# Mutating an antibody Fv against a cytochrome b5 heme-binding domain

The target, from a cytochrome b5 heme-binding domain-containing protein of Rhabditida: MTNEKYFSIDEVNLHKYPDDIWLIKDGKVYNLTCYYKSHPGGDAMLKYAGKDISIVINNVVAHGFSREFIENKLSELYIGKIK

The starting binder, an antibody Fv: VH: QVQLQESGPGLVKPSETLSLTCTVSGGSISSSSYSWGWIRQPPGKGLEWIGSIYSSGNTLYNPSLKSRVTISVDTSKNQFSLKMNSMTAADTAVYYCARDYGGDEFDLFAFLGSYFDYWGQGTLVTVSS VL: QSALTQPPSVSGAPGQRVAISCTGSSANTGGLYLIHWYQQLPRTAPKLLIYGDSKRPSGVPDRFSGSQSGTSASLVITGLQPEDEADYFCQSFDTISLAQVFGTGTKVTVL

The predicted pose of the binder on its target:
């Protein structure tokens, strides 16, 4: 990852459909589209599609896993930062 | 069709430990689409989620009960279990096991939209003084 | 304790429409995630009635419908029938309390 891609919040908000899902967490942008198609609870993801989920994720570190594990999972889906 | 059945004692003395088992039939407890939950209902009152477990053994507990609850799974027997320590009269309730649809434990969103699609018939547990 | 408040009871005559609200009680800005609804007939286990705010499982009549806006959700029963007399509970994951939370429950009485 030698070049950072930057997005506006408005640009991320356009990616809120089942075939095109982006999320924001802690100023970083993630593409969850492929994850959504295989995810049994896809409706839950869609509710936050195109939005910042930082508070939700930070409050829900009780998945039985460390914050580090959750951040590593997200890193696989990283596509850039918010401007 | 998936069926869940609670088993265990219906009477527990104050300060003792409740131990319940849920047996799953008609489906595998190891499915990646589900976690397995315990919910209780005091007579004439509402529902309280106790906790849920994934087939891996990872658990999520109601924070209000976490200090005295342990949920475990035995995939070889297609069963999961509840232990609740330090029982009091306030713990008298019907205890249900249920299947929780919402994905696996590695899914950031596994339980944000999860729901309980199949329930056991419930077992009344009375804490006698 | 419960973050989801429902009216204790609603009633209607056969054929009428009743609505049951389900409202987040704490940190309204924390919001409700997806709302699910359960029907509990007397002395039976709860049964899934509505999931994902508005979806019906196979076998649930279309006179039951659900919707959600912000921290509030609604279950509507149209064409009310005697067999609809039951307790109804909403449920959601509460991101503030970090728990699966059931609503306080609503008894529907058919007059």
């Amino acid at each position: 990852m030698t070049n950072e891609k930057y997005f506006s919040i408005d640009e991320v908000n356009l990616h809120k459909y089942p075939d095109d899902i982006w999320l924001i967490k802690d100023g970083k942008v993630y593409n969850l589209t492929c994850y959504y198609k295989s995810h049994p609870g896809g409706d839950a993801m869609l509710k936050y599609a195109g939005k910042d989920i930082s508070i939700v994720i930070n409050n829900v570190v009780a998945h039985g896993f460390s914050r580090e594990f959750i951040e590593n999972k997200l890193s696989e889906l990283y596509i850039g930062k918010i401007k | 069709q998936v069926q869940l059945q609670e088993s265990g004692p219906g009477l527990v003395k104050p300060s003792e430990t409740l131990s319940l088992t849920c047996t799953v039939s008609g489906g595998s407890i190891s499915s990646s689409s589900y976690s397995w939950g315990w919910i209780r209902q005091p007579p004439g009152k509402g529902l309280e989620w106790i906790g849920s477990i994934y087939s891996s053994g990872n658990t999520l507990y109601n924070p209000s009960l976490k200090s005295r609850v342990t949920i475990s799974v035995d995939t070889s027997k297609n069963q999961f279990s509840l232990k609740m320590n330090s029982m009091t009269a306030a713990d008298t309730a019907v205890y249900y096991c249920a299947r929780d649809y919402g994905g696996d434990e590695f899914d950031l969103f596994a339980f944000l939209g999860s729901y309980f699609d199949y329930w056991g018939q419930g077992t009344l547990v009375t804490v006698s003084s | 304790q419960s973050a989801l408040t429902q009216p204790p009871s609603v009633s209607g005559a056969p054929g009428q429409r009743v609505a049951i609200s389900c409202t987040g009680s704490s940190a309204n800005t924390g919001g409700l995630y997806l709302i699910h609804w359960y029907q509990q007939l007397p002395r039976t286990a709860p049964k899934l009635l509505i999931y994902g705010d508005s979806k019906r499982p196979s076998g649930v009549p279309d006179r039951f419908s659900g919707s959600q806006s912000g921290t509030s959700a609604s279950l509507v029963i149209t064409g009310l029938q005697p067999e609809d007399e039951a307790d109804y509970f909403c449920q959601s994951f509460d991101t503030i309390s970090l728990a699966q939370v059931f609503g306080t429950g609503t008894k529907v009485t058919v007059l």

The site on the target combines helical residues (L32, Y35, D43, A44, M45, K47, Y48, V56, I57, N59, V60, H63, F69 and I70), the strand residue L23, and loop residues H39, G41, I53, G64 and F65. Binder residues are prefixed heavy or light and numbered sequentially along each chain; unprefixed residues belong to the target. All structures and outcomes described here come from computation rather than measurement.

## Heavy D107F

Heavy D107F compromises predicted affinity relative to the starting design. The CDR-H3 aspartate lies against Y35 and H39 and hydrogen-bonds to the histidine. Phenylalanine cannot make that side-chain bond, a plausible cost, but the mutant is placed too uncertainly for its contacts to be read.

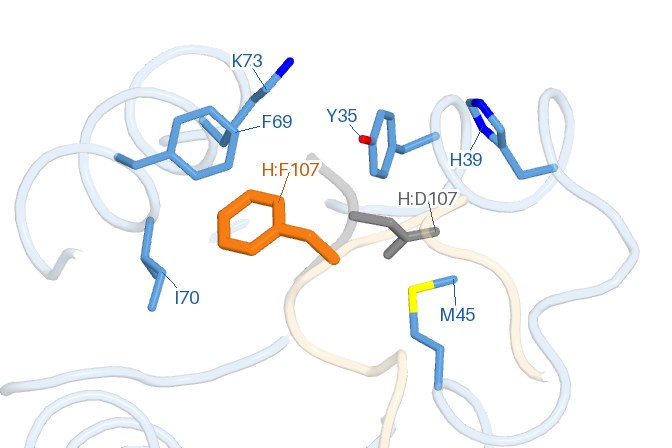
Heavy D107F, with the old side chain in gray, the new one in orange, and target residues including Y35, H39 and F69 in blue. Here and below, any dashes link polar atoms that lie close in one sampled model; the text follows the consensus of the predictions, so the two can differ.

## Heavy G103V

The heavy G103V complex is predicted to be about as tight as that of the current lead, still the starting design. This CDR-H3 glycine only grazes P40, and valine finds no lasting partner. Elsewhere, H63 trades heavy F111 for light L98, and heavy L112 leaves V60. The mutation is not kept.

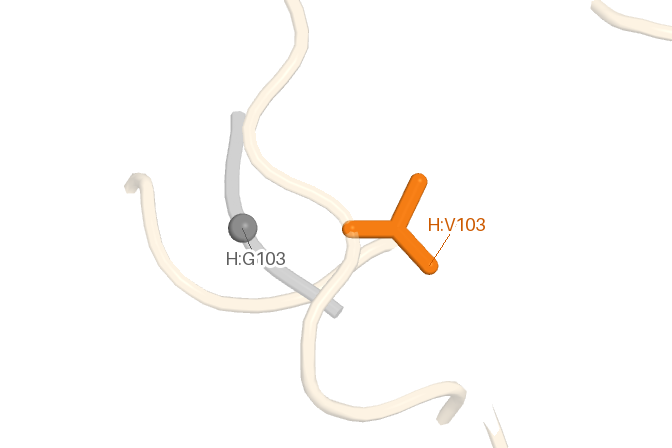
Heavy G103V, with the old binder overlaid on the new pose and no target residue near enough to draw.

## Heavy N58L + heavy F109W + light N28D

The binder with heavy N58L + heavy F109W + light N28D is expected to bind far more avidly than the current lead, and replaces it. In CDR-H3, heavy F109 occupies a hydrophobic pocket formed by L23, L32, M45 and I53. Tryptophan keeps these partners and also reaches G41, A44 and Y48, suggesting that its larger ring fills the space better.

Neither asparagine has a stable target contact, whereas heavy L58 in CDR-H2 rests on G64 and F65, and light D28 in CDR-L1 meets I55. Heavy L108 also gains V60 and F65. Because the mutations arrive together, none can claim the gain alone.

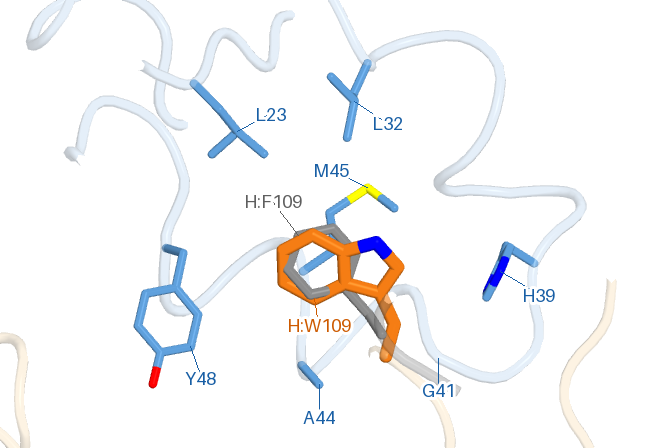
Heavy F109W among target residues L23, L32, G41, A44, M45 and Y48.

## Light Y33H

Predicted affinity improves with light Y33H, which is carried forward. The CDR-L1 tyrosine both packs against Y48 and hydrogen-bonds to it; histidine keeps only the packing. The benefit may therefore be indirect: heavy D107 gains a hydrogen bond to H39, heavy W109 reaches Y35 and heavy E105 meets F65, although heavy L60 and heavy L108 lose some packing.

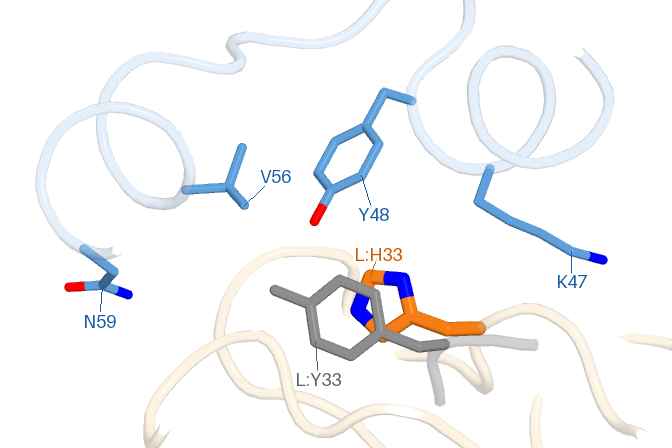
Light Y33H with target residues K47, Y48, V56 and N59.

## Heavy D107Q

The heavy D107Q complex is modelled as far weaker than that of the current lead. Glutamine still touches H39 but lacks the aspartate's hydrogen bond. The binder shifts, separating heavy W109 from Y35 and breaking a hydrogen bond between light D28 and Y48. Together with the phenylalanine result, this suggests that H39 prefers a short, negatively charged partner.

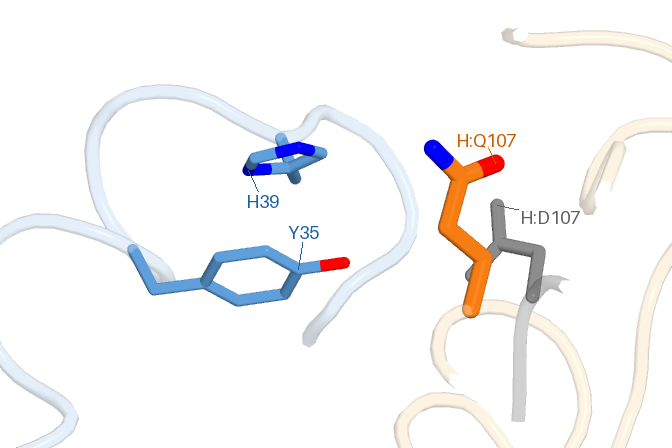
Heavy D107Q beside target residues Y35 and H39.

## Heavy W109N

With heavy W109N, the binder is expected to hold the target far less avidly than the current lead. Tryptophan contacts L23, L32, Y35, A44, M45 and I53. In a shifted pose, asparagine instead hydrogen-bonds to D43 and the backbone of K37, A44 and M45, while heavy D107 loses its bond to H39. The new polar contacts apparently cannot compensate for vacating the hydrophobic pocket.

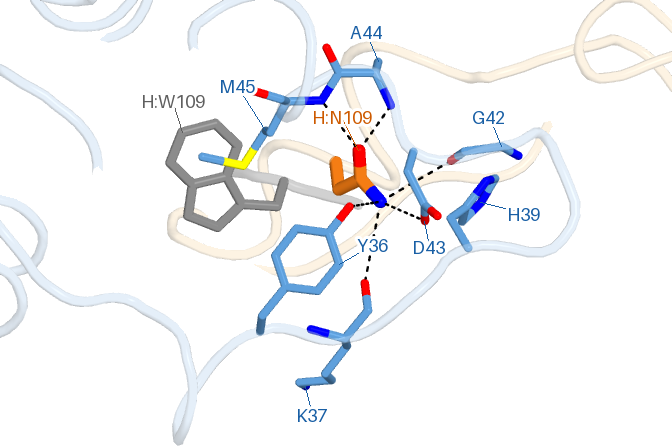
Heavy W109N with target residues including K37, D43, A44 and M45.

## Heavy L108I

Computed affinity is essentially unaltered by heavy L108I, so leucine stays. This CDR-H3 side chain lies against I57 and V60, whereas isoleucine reaches only V60. The two are equal in size and similarly hydrophobic, which may explain why the different branching is tolerated.

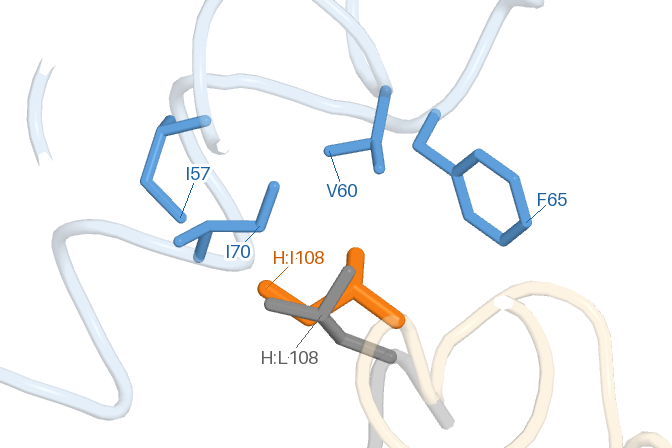
Heavy L108I with target residues I57, V60, F65 and I70.

## Heavy D104N + heavy F111I

The heavy D104N + heavy F111I mutant is predicted to form a tighter complex than the current lead, and both CDR-H3 mutations are kept. Heavy D104 only brushes F65, and the neutral asparagine has no persistent contact. Heavy I111 packs against F65 as the phenylalanine does. Around them, heavy Y54 and heavy L60 close onto F65, and the light S97 backbone hydrogen-bonds to H63. This fuller enclosure may explain the gain, which belongs to the pair.

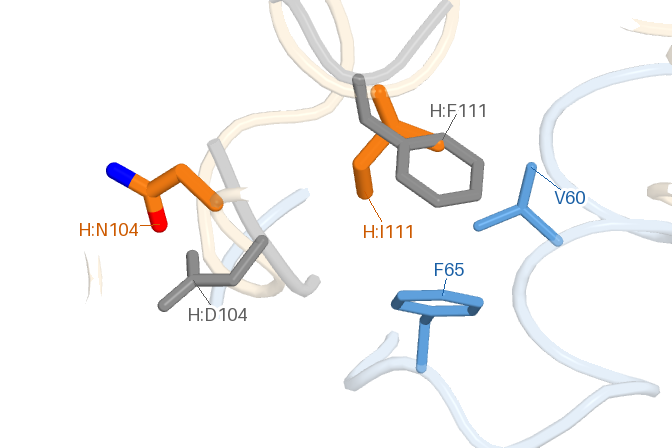
Heavy D104N + heavy F111I with target residues V60 and F65.

## Light L34I

The light L34I binder is expected to bind about as avidly as the current lead and is not adopted. Both isomers sit against D43, A44 and K47, so this helical surface seems indifferent to where the CDR-L1 side chain branches.

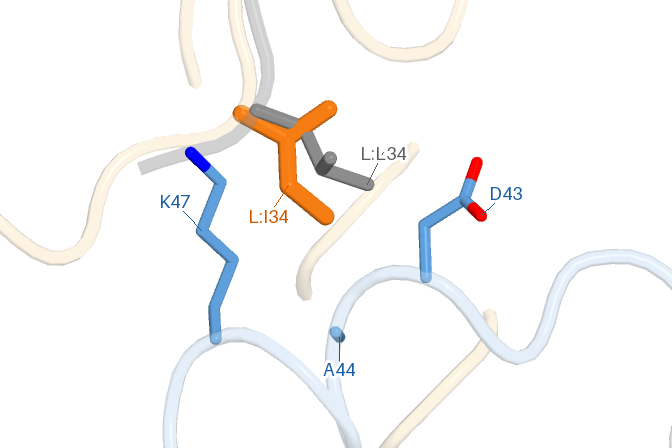
Light L34I beside target residues D43, A44 and K47.

## Heavy I111F

The reversion heavy I111F leaves predicted affinity about the same, and isoleucine remains. Either side chain contacts F65, although with phenylalanine heavy Y54 and heavy L60 withdraw from that ring. Thus neither the isoleucine nor those extra contacts seem sufficient to explain the earlier paired gain, and heavy D104N may contribute.

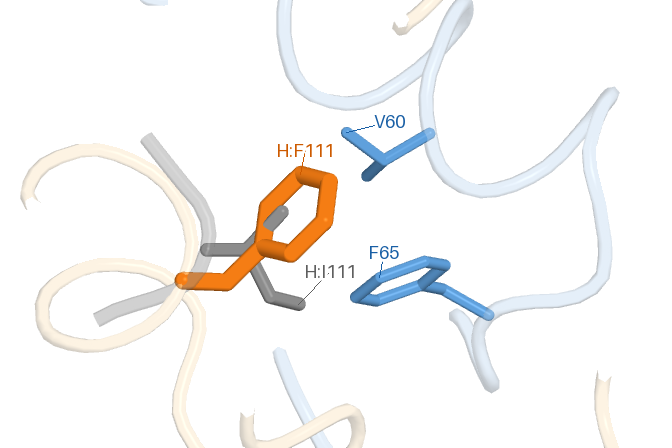
Heavy I111F with target residues V60 and F65.

## Light D28I

The light D28I complex is computed to be about as tight as that of the current lead, which is retained. Aspartate touches Y48 and hydrogen-bonds to it, while isoleucine has no regular partner. New contacts from the light G31 backbone to K47 and from light L32 to K51 may offset the loss.

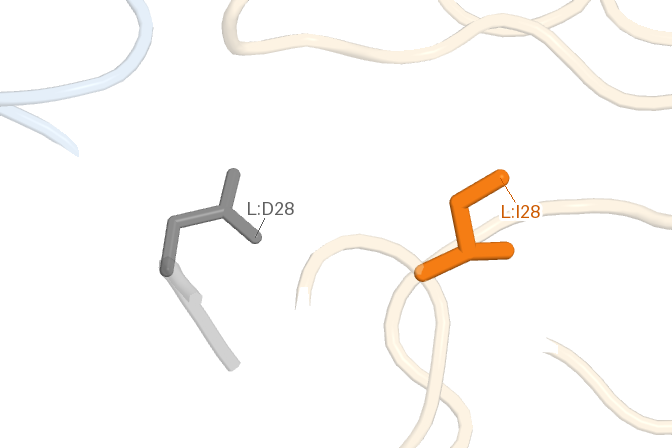
Light D28I, with the old binder superposed on the new pose and no target residue close enough to show.

## Heavy L60W + heavy I111V + light H33L

The binder with heavy L60W + heavy I111V + light H33L is predicted to bind far less avidly than the current lead. Each position keeps its partners: H63 and F65 for heavy W60, F65 for heavy V111, and Y48 for light L33. However, heavy Y54 loses F65, heavy L58 loses G64, and the light S97 backbone bond to H63 disappears. A bulky tryptophan might crowd this region, but the other mutations could equally be responsible.

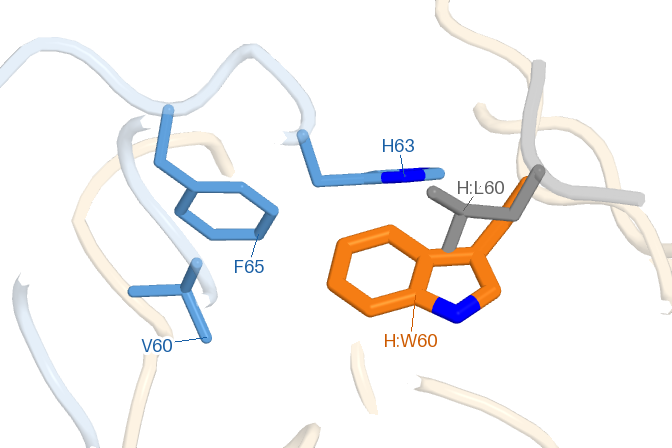
Heavy L60W with target residues V60, H63 and F65.

## Heavy D107T + light T95E

Modelled affinity is severely compromised by heavy D107T + light T95E. Heavy T107 abandons H39 and touches F65 instead. In CDR-L3, light E95 preserves the threonine's packing against V56 and backbone hydrogen bond to N59, but light D28 and light T29 lose Y48. Loss of the H39 bond fits the other replacements of heavy D107, though a cost from the glutamate cannot be excluded.

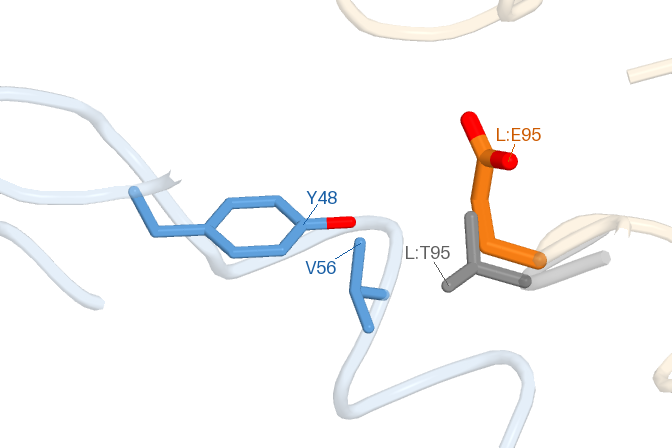
Light T95E with target residues Y48 and V56.

## Light F93L

The light F93L complex is predicted to be tighter, and this mutant becomes the current lead. Neither side chain at this CDR-L3 position makes sustained contact with the target, and elsewhere light D28 loses Y48 and light L98 loses N59. The contacts do not explain the improvement.

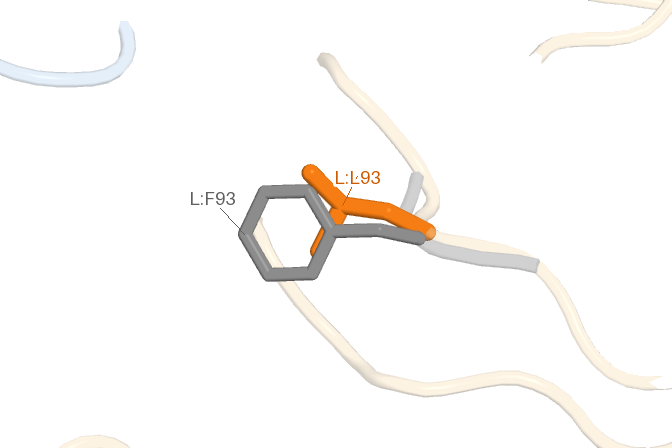
Light F93L, with no target residue near enough to appear.

## Light S97T

With light S97T, the binder is expected to bind about as avidly as the current lead, so serine stays. Both residues hydrogen-bond to H63 through the CDR-L3 backbone, which probably makes the added methyl group unimportant.

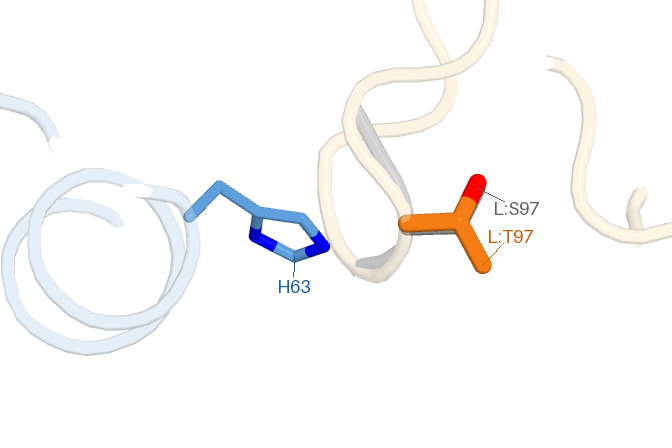
Light S97T beside target residue H63.

## Heavy L60S + light S97F + light L98K

Predicted affinity falls steeply with heavy L60S + light S97F + light L98K. Heavy S60 gives up the leucine's packing against H63 and F65. Light F97 loses the backbone bond and only skims H63, while light K98 keeps H63 and F65 but loses V60. Thinning the nonpolar cover of this patch while adding a charge plausibly hurts, although the individual effects are unresolved.

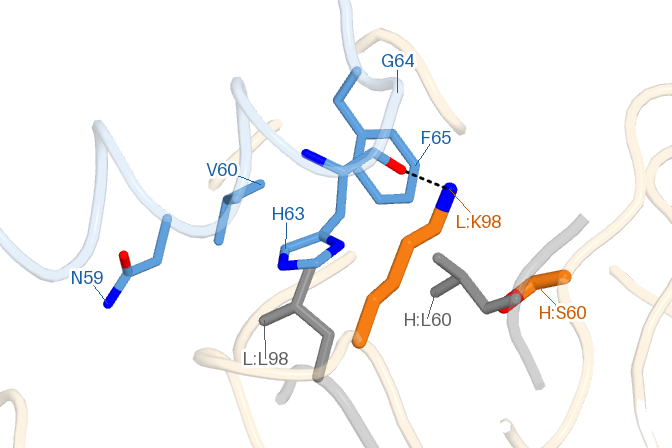
Heavy L60S + light L98K with target residues N59, V60, H63, G64 and F65.

## The final design and what the target favors

The best design carries heavy N58L + heavy D104N + heavy F109W + heavy F111I + light N28D + light Y33H + light F93L. It is predicted to bind far better than the starting design, with a confidently modelled interface.

Its sequence: VH: QVQLQESGPGLVKPSETLSLTCTVSGGSISSSSYSWGWIRQPPGKGLEWIGSIYSSGLTLYNPSLKSRVTISVDTSKNQFSLKMNSMTAADTAVYYCARDYGGNEFDLWAILGSYFDYWGQGTLVTVSS VL: QSALTQPPSVSGAPGQRVAISCTGSSADTGGLHLIHWYQQLPRTAPKLLIYGDSKRPSGVPDRFSGSQSGTSASLVITGLQPEDEADYFCQSLDTISLAQVFGTGTKVTVL

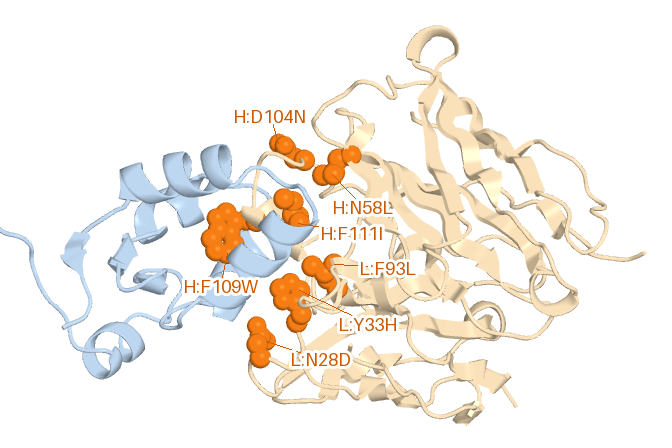
The final complex, with the target in pale blue, the binder in pale orange and side chains that differ from the start as orange spheres.

The predictions favor a CDR-H3 with a large aromatic residue, heavy W109, in the pocket lined by L23, L32, M45 and I53, and a short carboxylate, heavy D107, bonded to H39. They also favor moderately sized nonpolar side chains over V60, H63, G64 and F65, supplied by heavy L58, heavy L60, heavy L108, heavy I111 and light L98, although much of that evidence comes from combined mutations. Light H33 is preferred to tyrosine against Y48, and light L93 to phenylalanine away from the interface. Salt bridges from light D53 to K47 and from light K55 to D43 appear in both the starting and final designs but remain untested.

Conservative swaps at heavy L108, light L34 and light S97 make little predicted difference, as does phenylalanine in place of heavy I111. The changes to avoid, on these predictions, are replacing heavy D107, putting a small polar residue in the aromatic pocket, and combining mutations that disturb the packing and backbone bond around H63 and F65.